The target was a TetR family transcriptional regulator from Mycobacteriaceae.

Target sequence: MSARPEPQAAGTRRSQSRPARTTKLSREAIVNAALTFLDREGWDALTINALANQLGTKGPSLYNHVDSLDDLRRTVRMRVIDDIIEMLNTVGAGRTRDDAVSVMASAYRSYAHHHPGRYSAFTRMPFGGTTPSTRLPPERPPDP

Starting antibody Fv, numbered sequentially along each chain: VH: EVQLVESGGGLVKPGGSLKLSCAASGFTFSKYLMSWVRQTPEKRLEWVAMITKKGGGKYYPDSVKGRFTISRDNAKNTLYLQMSSLRSEDTAMYYCARDPLDIGLDYWGQGTLVTVSA VL: DIQMTQSPASQSASLGESVTITCLASQTINKWVAWYQQKPGKSPQLLIYAADQLADGVPSRFSGSGSGTKFSFKISSLQAEDFVSYYCQQDLTEVYTFGGGTKLEIK

A model of the two together, with the target as the first chain:
């Protein structure tokens, strides 16, 4: 039995307290990882196995927290929708109607530019749909 | 304590159908993924189906895809395998198995024999 | 599908000896290998998961190692009940595959 290199000096930080493969998985952690995944790889690349690789675990382990790829995708889409709505409410709060529309339109465009993968989750048909025009909502909502 | 009991095997002609059942007890069935694994007369093990906790995901190897359907009834603590268009190469002992978090297939039933013969 | 090539198919050994069984994966599977024991007339039983983790109640004479594509399973001091069959299995993805098995026979 060889000593591991080191807690020899007691209090030496051995593993940084962040083991990749034993990190507790949760539905929330998986959804958060999926958002990060979308920023790098895009919506069409999202699979159970690809996300499991990012999380440092095996694909089957994710199924303990999501019931299917469709369940994951639906949950991620709803999270993106909720985040966009919260953003729009925040930027439009306390403004006149015309000003609220203007700042909300700007925030929406900024979101699409900075998070194109997440934006695809919001705008796309379920996987298997192919028509680009059916995947894009109006760029600016018609607000009175 | 954990028990898995398969039933529904038997002799069937090629092209026929069978539905296997697996009765689970001694654990909270709805909290586990479940699989069917078969063992051929040559003693080869082949995984043939997996189902997620609520049944939203069902997965199969190409050899049985389109012919076998896994399902579960969580109220009855029962796993099923509907087999159709059976072929002689489907002859095997069929096991149901439990798949817990981050561990392999940790409990297996005793199996039910399916024989496909003209 | 990920193919698991298990060797040897058969192995003879004496009580008290050590044996090693090998599985090769057709692609990298990290550490996601499990090992099973099957006694005649019984269903398989899990011994090792995640390449090197002993399942509950498994004697310490059983061990596993490896990562990537090559995995080893070792029994350090063979006892009479160990002369049965052993299988590896990958579970990197939801499409599980097994090795062809190794029958361990007493000399």
């Amino acid at each position: 039995m060889s000593a591991r290199p080191e807690p020899q000096a007691a209090g030496t930080r051995r593993s940084q307290s962040r083991p990749a493969r034993t990190t507790k998985l949760s539905r929330e952690a998986i959804v958060n990882a999926a958002l990060t995944f979308l920023d790098r790889e895009g919506w069409d690349a999202l699979t159970i196995n690809a996300l499991a690789n990012q999380l440092g675990t095996k694909g089957p382990s994710l199924y303990n927290h999501v019931d299917s790829l469709d369940d994951l995708r639906r949950t991620v889409r709803m999270r993106v929708i909720d985040d966009i709505i919260e953003m729009l409410n925040t930027v439009g709060a306390g403004r006149t109607r015309d000003d609220a529309v203007s700042v909300m339109a700007s925030a929406y465009r900024s979101y699409a530019h900075h998070h194109p993968g997440r934006y695809s989750a919001f705008t796309r048909m379920p996987f298997g749909g192919t028509t680009p025009s059916t995947r894009l909502p109006p760029e600016r909502p018609p607000d009175p | 304590e954990v028990q898995l009991v398969e039933s529904g095997g038997g002799l069937v002609k090629p092209g026929g159908s069978l539905k296997l059942s697996c009765a689970a007890s001694g654990f909270t069935f709805s909290k586990y993924l479940m699989s069917w694994v078969r063992q051929t007369p040559e003693k080869r093990l082949e995984w043939v189906a997996m189902i997620t906790k609520k049944g939203g995901g069902k997965y199969y190897p190409d050899s049985v895809k389109g012919r076998f359907t896994i399902s579960r009834d969580n109220a009855k603590n029962t796993l099923y395998l509907q087999m159709s268009s059976l072929r002689s190469e489907d002859t095997a002992m069929y096991y149901c198995a439990r798949d817990p978090l981050d561990i392999g297939l940790d409990y297996w039933g005793q199996g039910t024999l399916v024989t496909v013969s003209a | 599908d990920i193919q698991m090539t298990q060797s040897p198919a058969s192995q003879s050994a004496s009580l008290g000896e050590s044996v090693t069984i090998t599985c090769l994966a057709s692609q990298t599977i990290n550490k996601w290998v499990a090992w099973y024991q099957q006694k005649p007339g019984k269903s398989p039983q899990l011994l090792i998961y995640a390449a090197d983790q002993l399942a509950d109640g498994v004697p310490s004479r059983f061990s596993g190692s490896g990562s990537g594509t090559k995995f080893s399973f070792k029994i350090s001091s063979l006892q009479a009940e160990d002369f049965v069959s052993y299988y590896c299995q990958q579970d990197l993805t939801e499409v599980y595959t097994f090795g062809g098995g190794t029958k361990l026979e007493i000399k």

All structures described here, and all gains, losses and unchanged outcomes, were computed rather than measured.

The first design combined VH Ile103→Asp with VL Asp56→Tyr. The isoleucine had only grazed target Lys58, and the aspartate had no stable contact. Predicted binding was essentially unchanged, so the starting design remained the current lead. Neither new residue engaged the target, which probably explained the lack of effect.

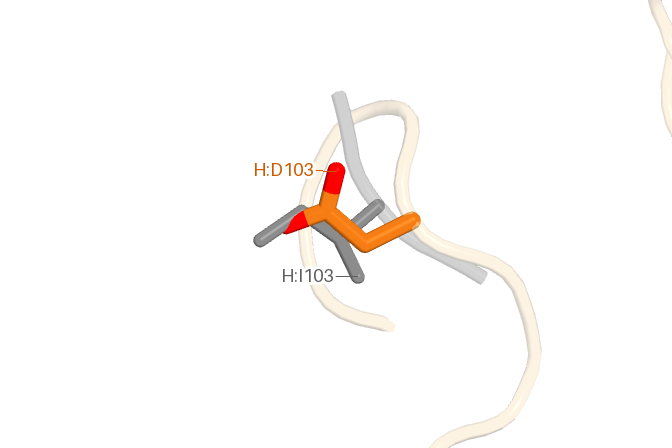
VH Ile103→Asp, with no target residue near enough to draw; close-ups show the old side chain in gray, the new one in orange and target residues in blue. Here and below, any dashes link polar atoms that lie close in one sampled model; a bond that most other predictions lack is treated as absent in the text.

VH Lys53→Arg was next paired with VH Gly56→Lys. Both original residues had hydrogen-bonded to target Asp67 through their backbones, and VH Lys53 had also lain against target Asn64 and bonded to its backbone. The pair was predicted to impair binding and was dropped. VH Arg53 kept the Asn64 contacts but lost the Asp67 bond, while VH Lys56 kept its bond and added packing on Asp67. A side chain in place of glycine may have disturbed the loop's fit around this aspartate.

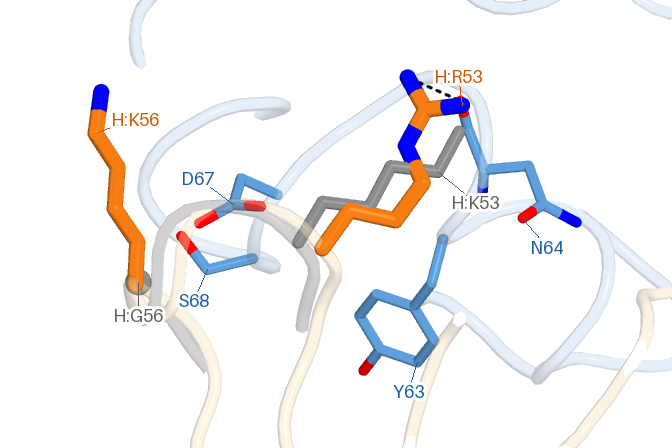
VH Lys53→Arg and Gly56→Lys beside target Tyr63, Asn64, Asp67 and Ser68.

The third design carried VH Thr52→Val, Leu101→Phe and Asp102→Ala. The threonine had packed against target Tyr63 and Asp67 and hydrogen-bonded to the latter, the leucine had rested on target Asn64, and the aspartate had bonded to target Ser61. These changes were predicted to impair binding severely, and the antibody could not be placed reliably on the target. Removing hydrogen-bonding groups was a plausible cause, although the bulkier phenylalanine could also have contributed.

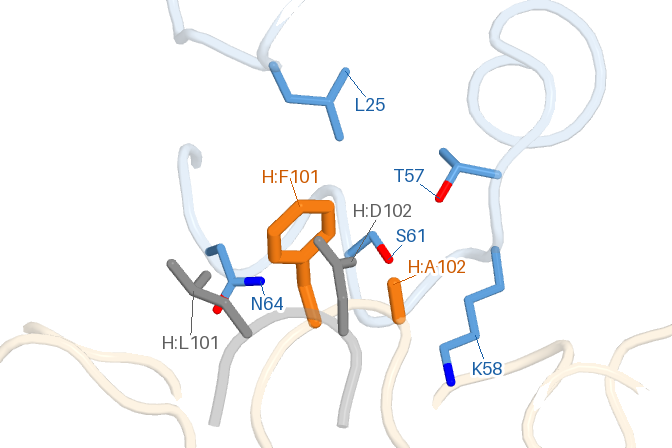
VH Leu101→Phe and Asp102→Ala with target Leu25, Thr57, Lys58, Ser61 and Asn64.

VH Lys53→Arg and VL Asp56→Tyr were then combined with VH Tyr59→Phe. The lysine had contacted target Asn64 and Asp67, the aspartate had been unengaged, and VH Tyr59 had both packed against and hydrogen-bonded to target Tyr63. This design was predicted to improve binding and became the current lead. VH Arg53 added a hydrogen bond to the Asn64 side chain, VH Phe59 retained the packing, and VL Tyr56 reached target Arg4 and the backbone of Ala3. The antibody shifted, losing the VL Leu92 bond to target Gly59 and the contacts of VL Thr93 and Glu94 with target Asn49. The new interactions presumably outweighed these losses, but no single change could be credited.

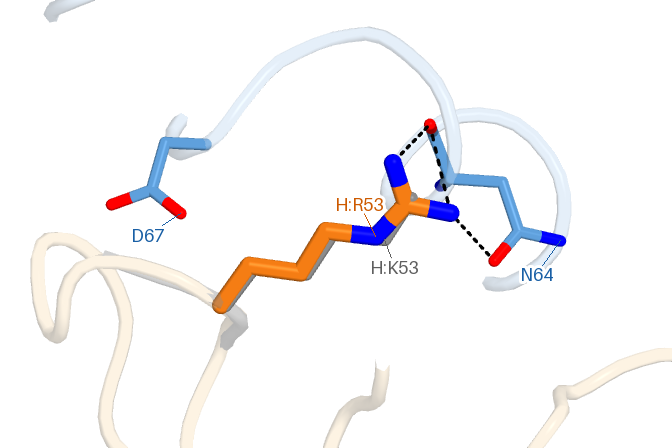
VH Lys53→Arg near target Asn64 and Asp67, with the earlier binder superimposed on the new pose.

VH Tyr32→Ile altered a CDR-H1 residue that had brushed target Glu6 and Ala9. The change was predicted to impair binding and was not kept. Isoleucine made no persistent contact, and the pose moved, suggesting that the aromatic ring had helped position the antibody despite its marginal contact.

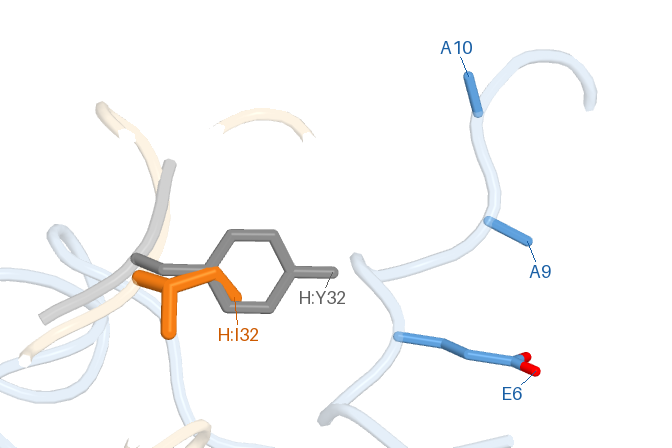
VH Tyr32→Ile with target Glu6, Ala9 and Ala10.

The sixth design introduced VH Phe59→Trp, VH Tyr107→Trp and VL Thr93→Tyr. The phenylalanine had packed against target Tyr63, the tyrosine had no lasting contact, and the threonine had lightly touched target Pro60. Together they were predicted to impair binding greatly. VH Trp59 still met Tyr63, VH Trp107 remained unengaged, and VL Tyr93 only skimmed target Asn49 and Pro60. These contacts did not explain the loss, though added bulk may have driven the accompanying shift in pose.

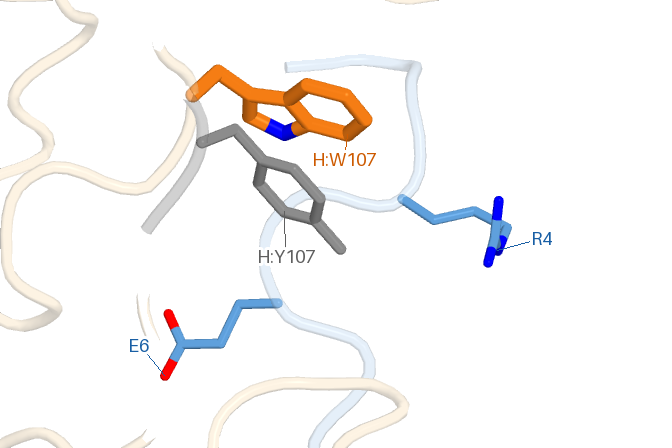
VH Tyr107→Trp with target Arg4 and Glu6.

VH Thr52→Arg was tested with VL Thr93→Val. The VH threonine had sat against target Tyr63 and Asp67, bonding to the aspartate's backbone and side chain, whereas the VL threonine had merely grazed target Pro60. A large impairment of binding was predicted, and no dependable pose emerged. Arginine was probably too long for the VH site, although the two changes were not separated here.

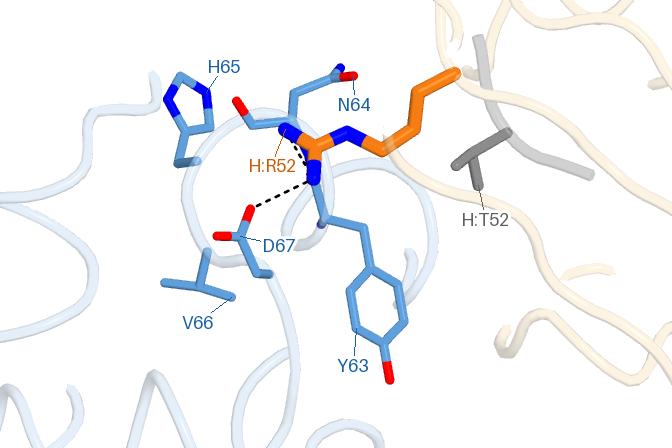
VH Thr52→Arg with target Tyr63, Asn64, His65, Val66 and Asp67.

The framework change VL Tyr49→Gln replaced a ring in glancing contact with target Arg18. It was predicted to impair binding, and the current lead stood. Glutamine had no stable target partner and the antibody moved, so the tyrosine may have served mainly to support the neighboring loops.

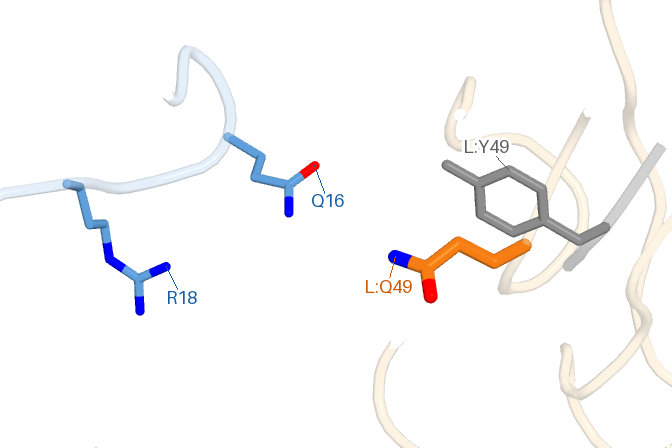
VL Tyr49→Gln near target Gln16 and Arg18.

The ninth design comprised VH Arg53→Ser, VH Asp102→Asn and VL Leu92→Lys. The arginine had bonded to target Asn64 and Asp67, and the aspartate had formed a salt bridge with target Arg18 and a hydrogen bond with Ser61. The leucine had lain loosely beside target Lys58, Gly59 and Pro60. The combination was predicted to impair binding sharply. In a shifted pose, VH Ser53 only brushed target Tyr63 and Asp67, while VH Asn102 bonded to target Thr57 and Ser61 but lacked the salt bridge. A backbone bond from VL Lys92 to target Gly59 apparently could not compensate.

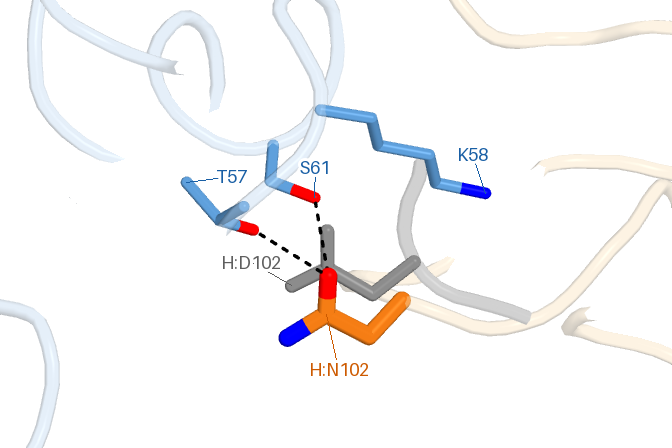
VH Asp102→Asn near target Thr57, Lys58 and Ser61, with the earlier binder superimposed on the new pose.

VH Gly56→Asn was made alone, at a CDR-H2 position whose backbone had bonded to target Asp67. It was predicted to impair binding severely, and the complex could not be modelled with confidence. Glycine permits backbone angles unfavorable to most residues and takes up minimal space, and this loop probably needed one or both properties.

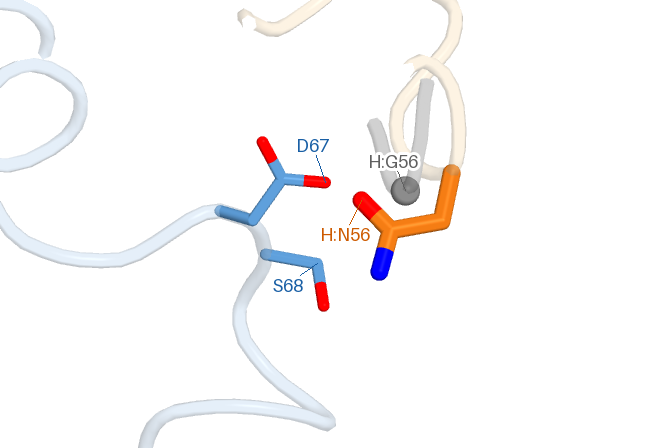
VH Gly56→Asn near target Asp67 and Ser68, with the variant superimposed on the earlier design's pose.

In CDR-H3, VH Pro100→Gly was combined with VH Gly104→Asp. The proline backbone had bonded to target Asn64, and the glycine had no steady partner. The pair was predicted to improve binding and was carried forward in the current lead. VH Gly100 now only grazed Asn64, but VH Asp104 formed a salt bridge with target Lys58. As the pose adjusted, VH Leu33 met target Pro60, the VH Asp102 backbone bonded to Lys58, and VL Leu92 recovered its bond to target Gly59. Charge pairing and release of the proline's constraint may both have helped.

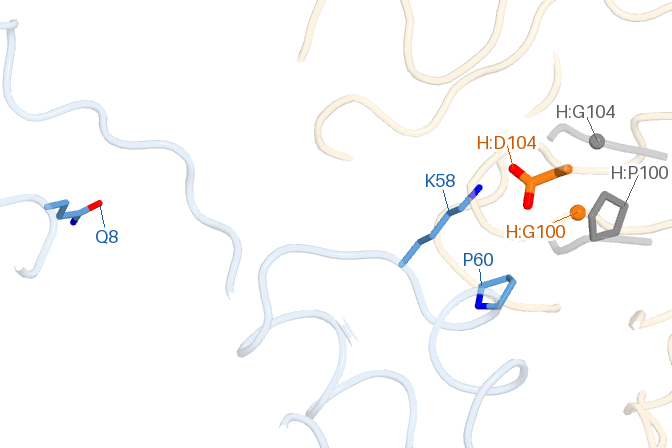
VH Pro100→Gly and Gly104→Asp with target Gln8, Lys58 and Pro60.

VH Leu101→Gly removed a side chain that had packed against target Asn64, at a position whose backbone bonded to target Ser61. The change was predicted to improve binding, and this design became the current lead. The VH Gly101 backbone bonded to target Lys58 and to both the side chain and backbone of Ser61. With a shift in pose, VH Arg53 and Gly100 regained bonds to target Asn64, and VH Gly55 gained one to target Asp67. Removing the leucine probably let the main chain settle closer to this polar surface.

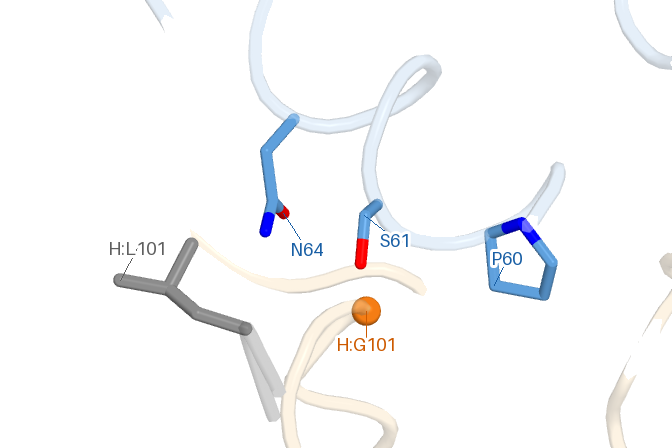
VH Leu101→Gly with target Pro60, Ser61 and Asn64.

VH Thr52→Arg was then examined alone. The threonine had kept its packing on target Tyr63 and Asp67 and its hydrogen bonds to Asp67. The change was predicted to impair binding greatly. Arginine formed a salt bridge with Asp67 and bonded to the backbones of target Tyr63, Asn64 and Val66, but the antibody was displaced. VH Leu33 lost Tyr63, and the backbones of VH Arg53 and Lys54 lost Asp67. The long side chain appeared to gain its contacts at its neighbors' expense.

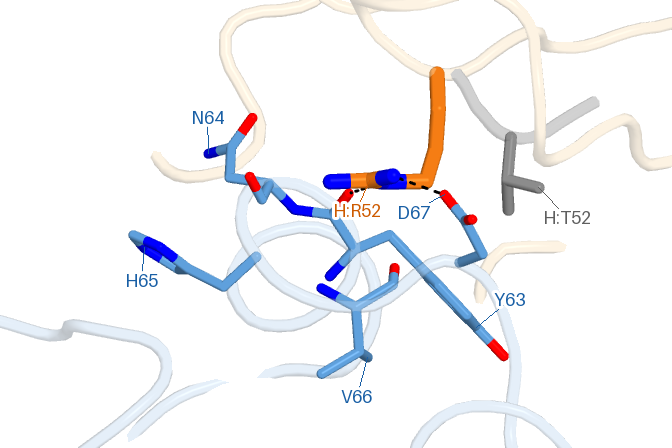
VH Thr52→Arg beside target Tyr63, Asn64, His65, Val66 and Asp67.

Another design joined VH Asp102→Ser to VL Tyr96→Phe. The aspartate had bonded to target Ser61 and, through its backbone, to Lys58, while the tyrosine had rested on target Pro60. The pair was predicted to impair binding and was discarded. Both replacements preserved those contacts, but the pose moved, separating VH Gly101 from Ser61 and VH Asp104 from Pro60. The cost therefore seemed indirect and could not be assigned to either change.

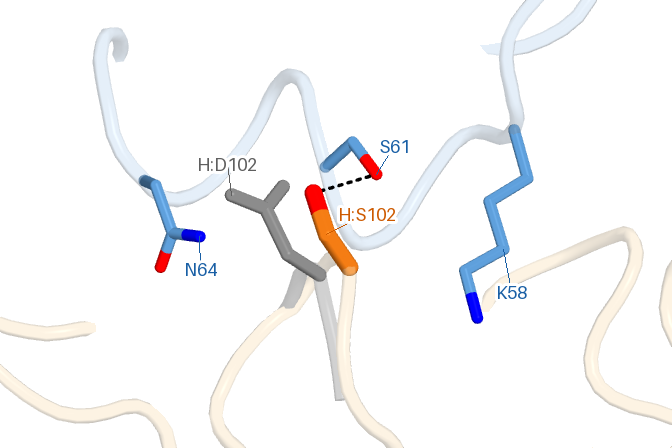
VH Asp102→Ser with target Lys58, Ser61 and Asn64.

VH Gly55→Val, VH Asp104→Asn and VL Thr93→Gly were introduced together. The glycine backbone had bonded to target Asp67, the aspartate had paired with target Lys58 and packed against Pro60, and the threonine had leaned on target Asn49. The design was predicted to impair binding. VH Val55 kept its backbone bond, but VH Asn104 offered Lys58 only a hydrogen bond, and VL Gly93 scarcely reached the target. In the altered pose, VL Glu94 gained a bond to target Tyr63 while VH Gly101 lost its bonds to target Ser61. That loss and the missing salt bridge were the likely causes.

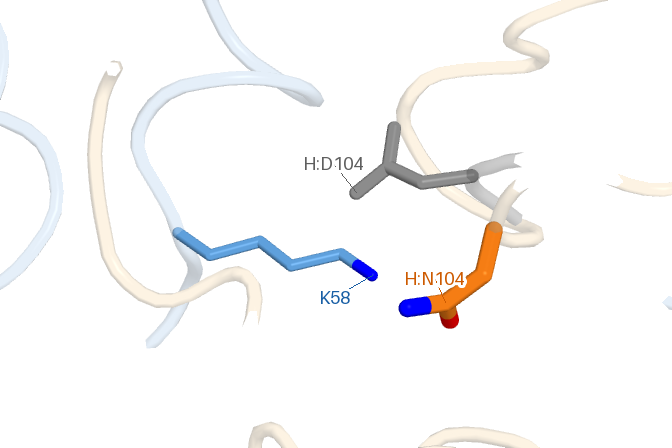
VH Asp104→Asn near target Lys58, with the earlier binder superimposed on the new pose.

VH Leu33→Phe was paired with VH Gly55→Pro. The leucine had packed against target Pro60 and Tyr63, and the glycine backbone had bonded to target Asp67. These changes were predicted to impair binding severely. VH Phe33 lay against target Tyr63 and Asn64 instead, VH Pro55 made no stable contact, and VH Thr52 lost its hold on Asp67. Proline lacks a backbone NH and probably disrupted the loop around the aspartate, though the larger ring at VH position 33 may also have mattered.

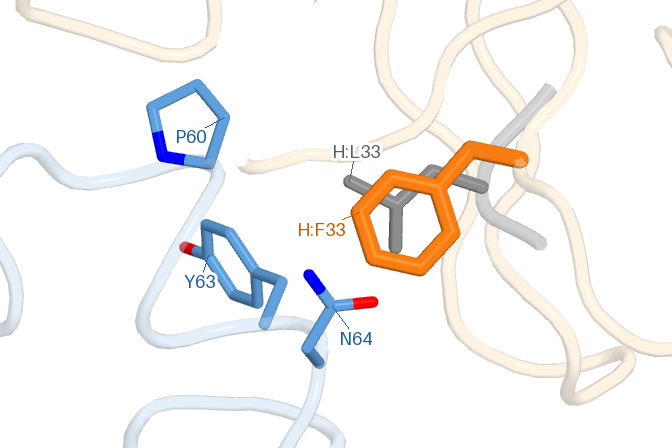
VH Leu33→Phe with target Pro60, Tyr63 and Asn64.

The best design overall was the twelfth, which carried VH Lys53→Arg, Tyr59→Phe, Pro100→Gly, Leu101→Gly and Gly104→Asp, together with VL Asp56→Tyr. It was predicted to bind far better than the starting antibody. Its interface was modelled with confidence, although VL Tyr56 no longer featured in it.

Final sequence: VH: EVQLVESGGGLVKPGGSLKLSCAASGFTFSKYLMSWVRQTPEKRLEWVAMITRKGGGKFYPDSVKGRFTISRDNAKNTLYLQMSSLRSEDTAMYYCARDGGDIDLDYWGQGTLVTVSA VL: DIQMTQSPASQSASLGESVTITCLASQTINKWVAWYQQKPGKSPQLLIYAADQLAYGVPSRFSGSGSGTKFSFKISSLQAEDFVSYYCQQDLTEVYTFGGGTKLEIK

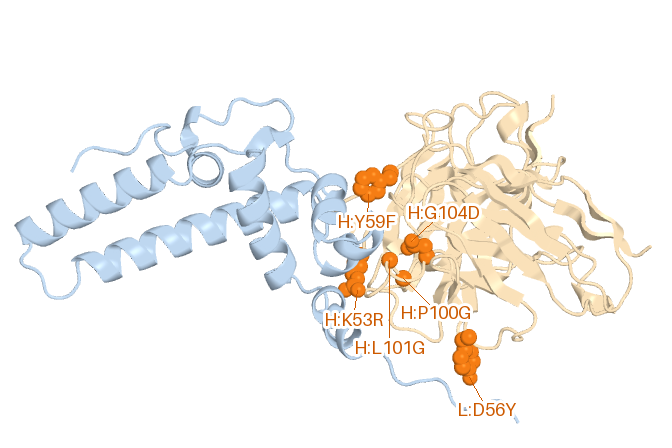
The whole final complex, with the target in pale blue, the binder in pale orange and side chains that differ from the start as orange spheres.

Overall, the predictions favored a binder that brought its backbone close to the target stretch from Lys58 to Asp67. Target Asp67 was best held by the small, hydroxyl-bearing VH Thr52 and the backbone of VH residues 53 to 57, with glycine retained especially at position 56. Target Asn64 suited a long hydrogen-bond donor at VH position 53, while glycines at VH positions 100 and 101 presented backbone to Asn64 and Ser61, alongside VH Asp102. Target Lys58 was matched by the acidic VH Asp104 and VL Asp91 and by the ring of VL Trp32. Moderately sized hydrophobic or aromatic side chains, VH Leu33, VH Phe59 and VL Tyr96, covered target Pro60 and Tyr63, and VL residues 92 to 94 added contacts with target Gly59 and Asn49.

The predictions disfavored arginine at VH position 52, replacement of VH Gly56, and loss of the peripheral rings of VH Tyr32 and VL Tyr49. On the weaker evidence of combined changes, they also argued against proline at VH position 55, larger residues at VH positions 33 and 59, and neutralizing VH Asp102 or Asp104. Extra contacts at one position were a poor trade when they pulled neighboring residues away from target Asp67.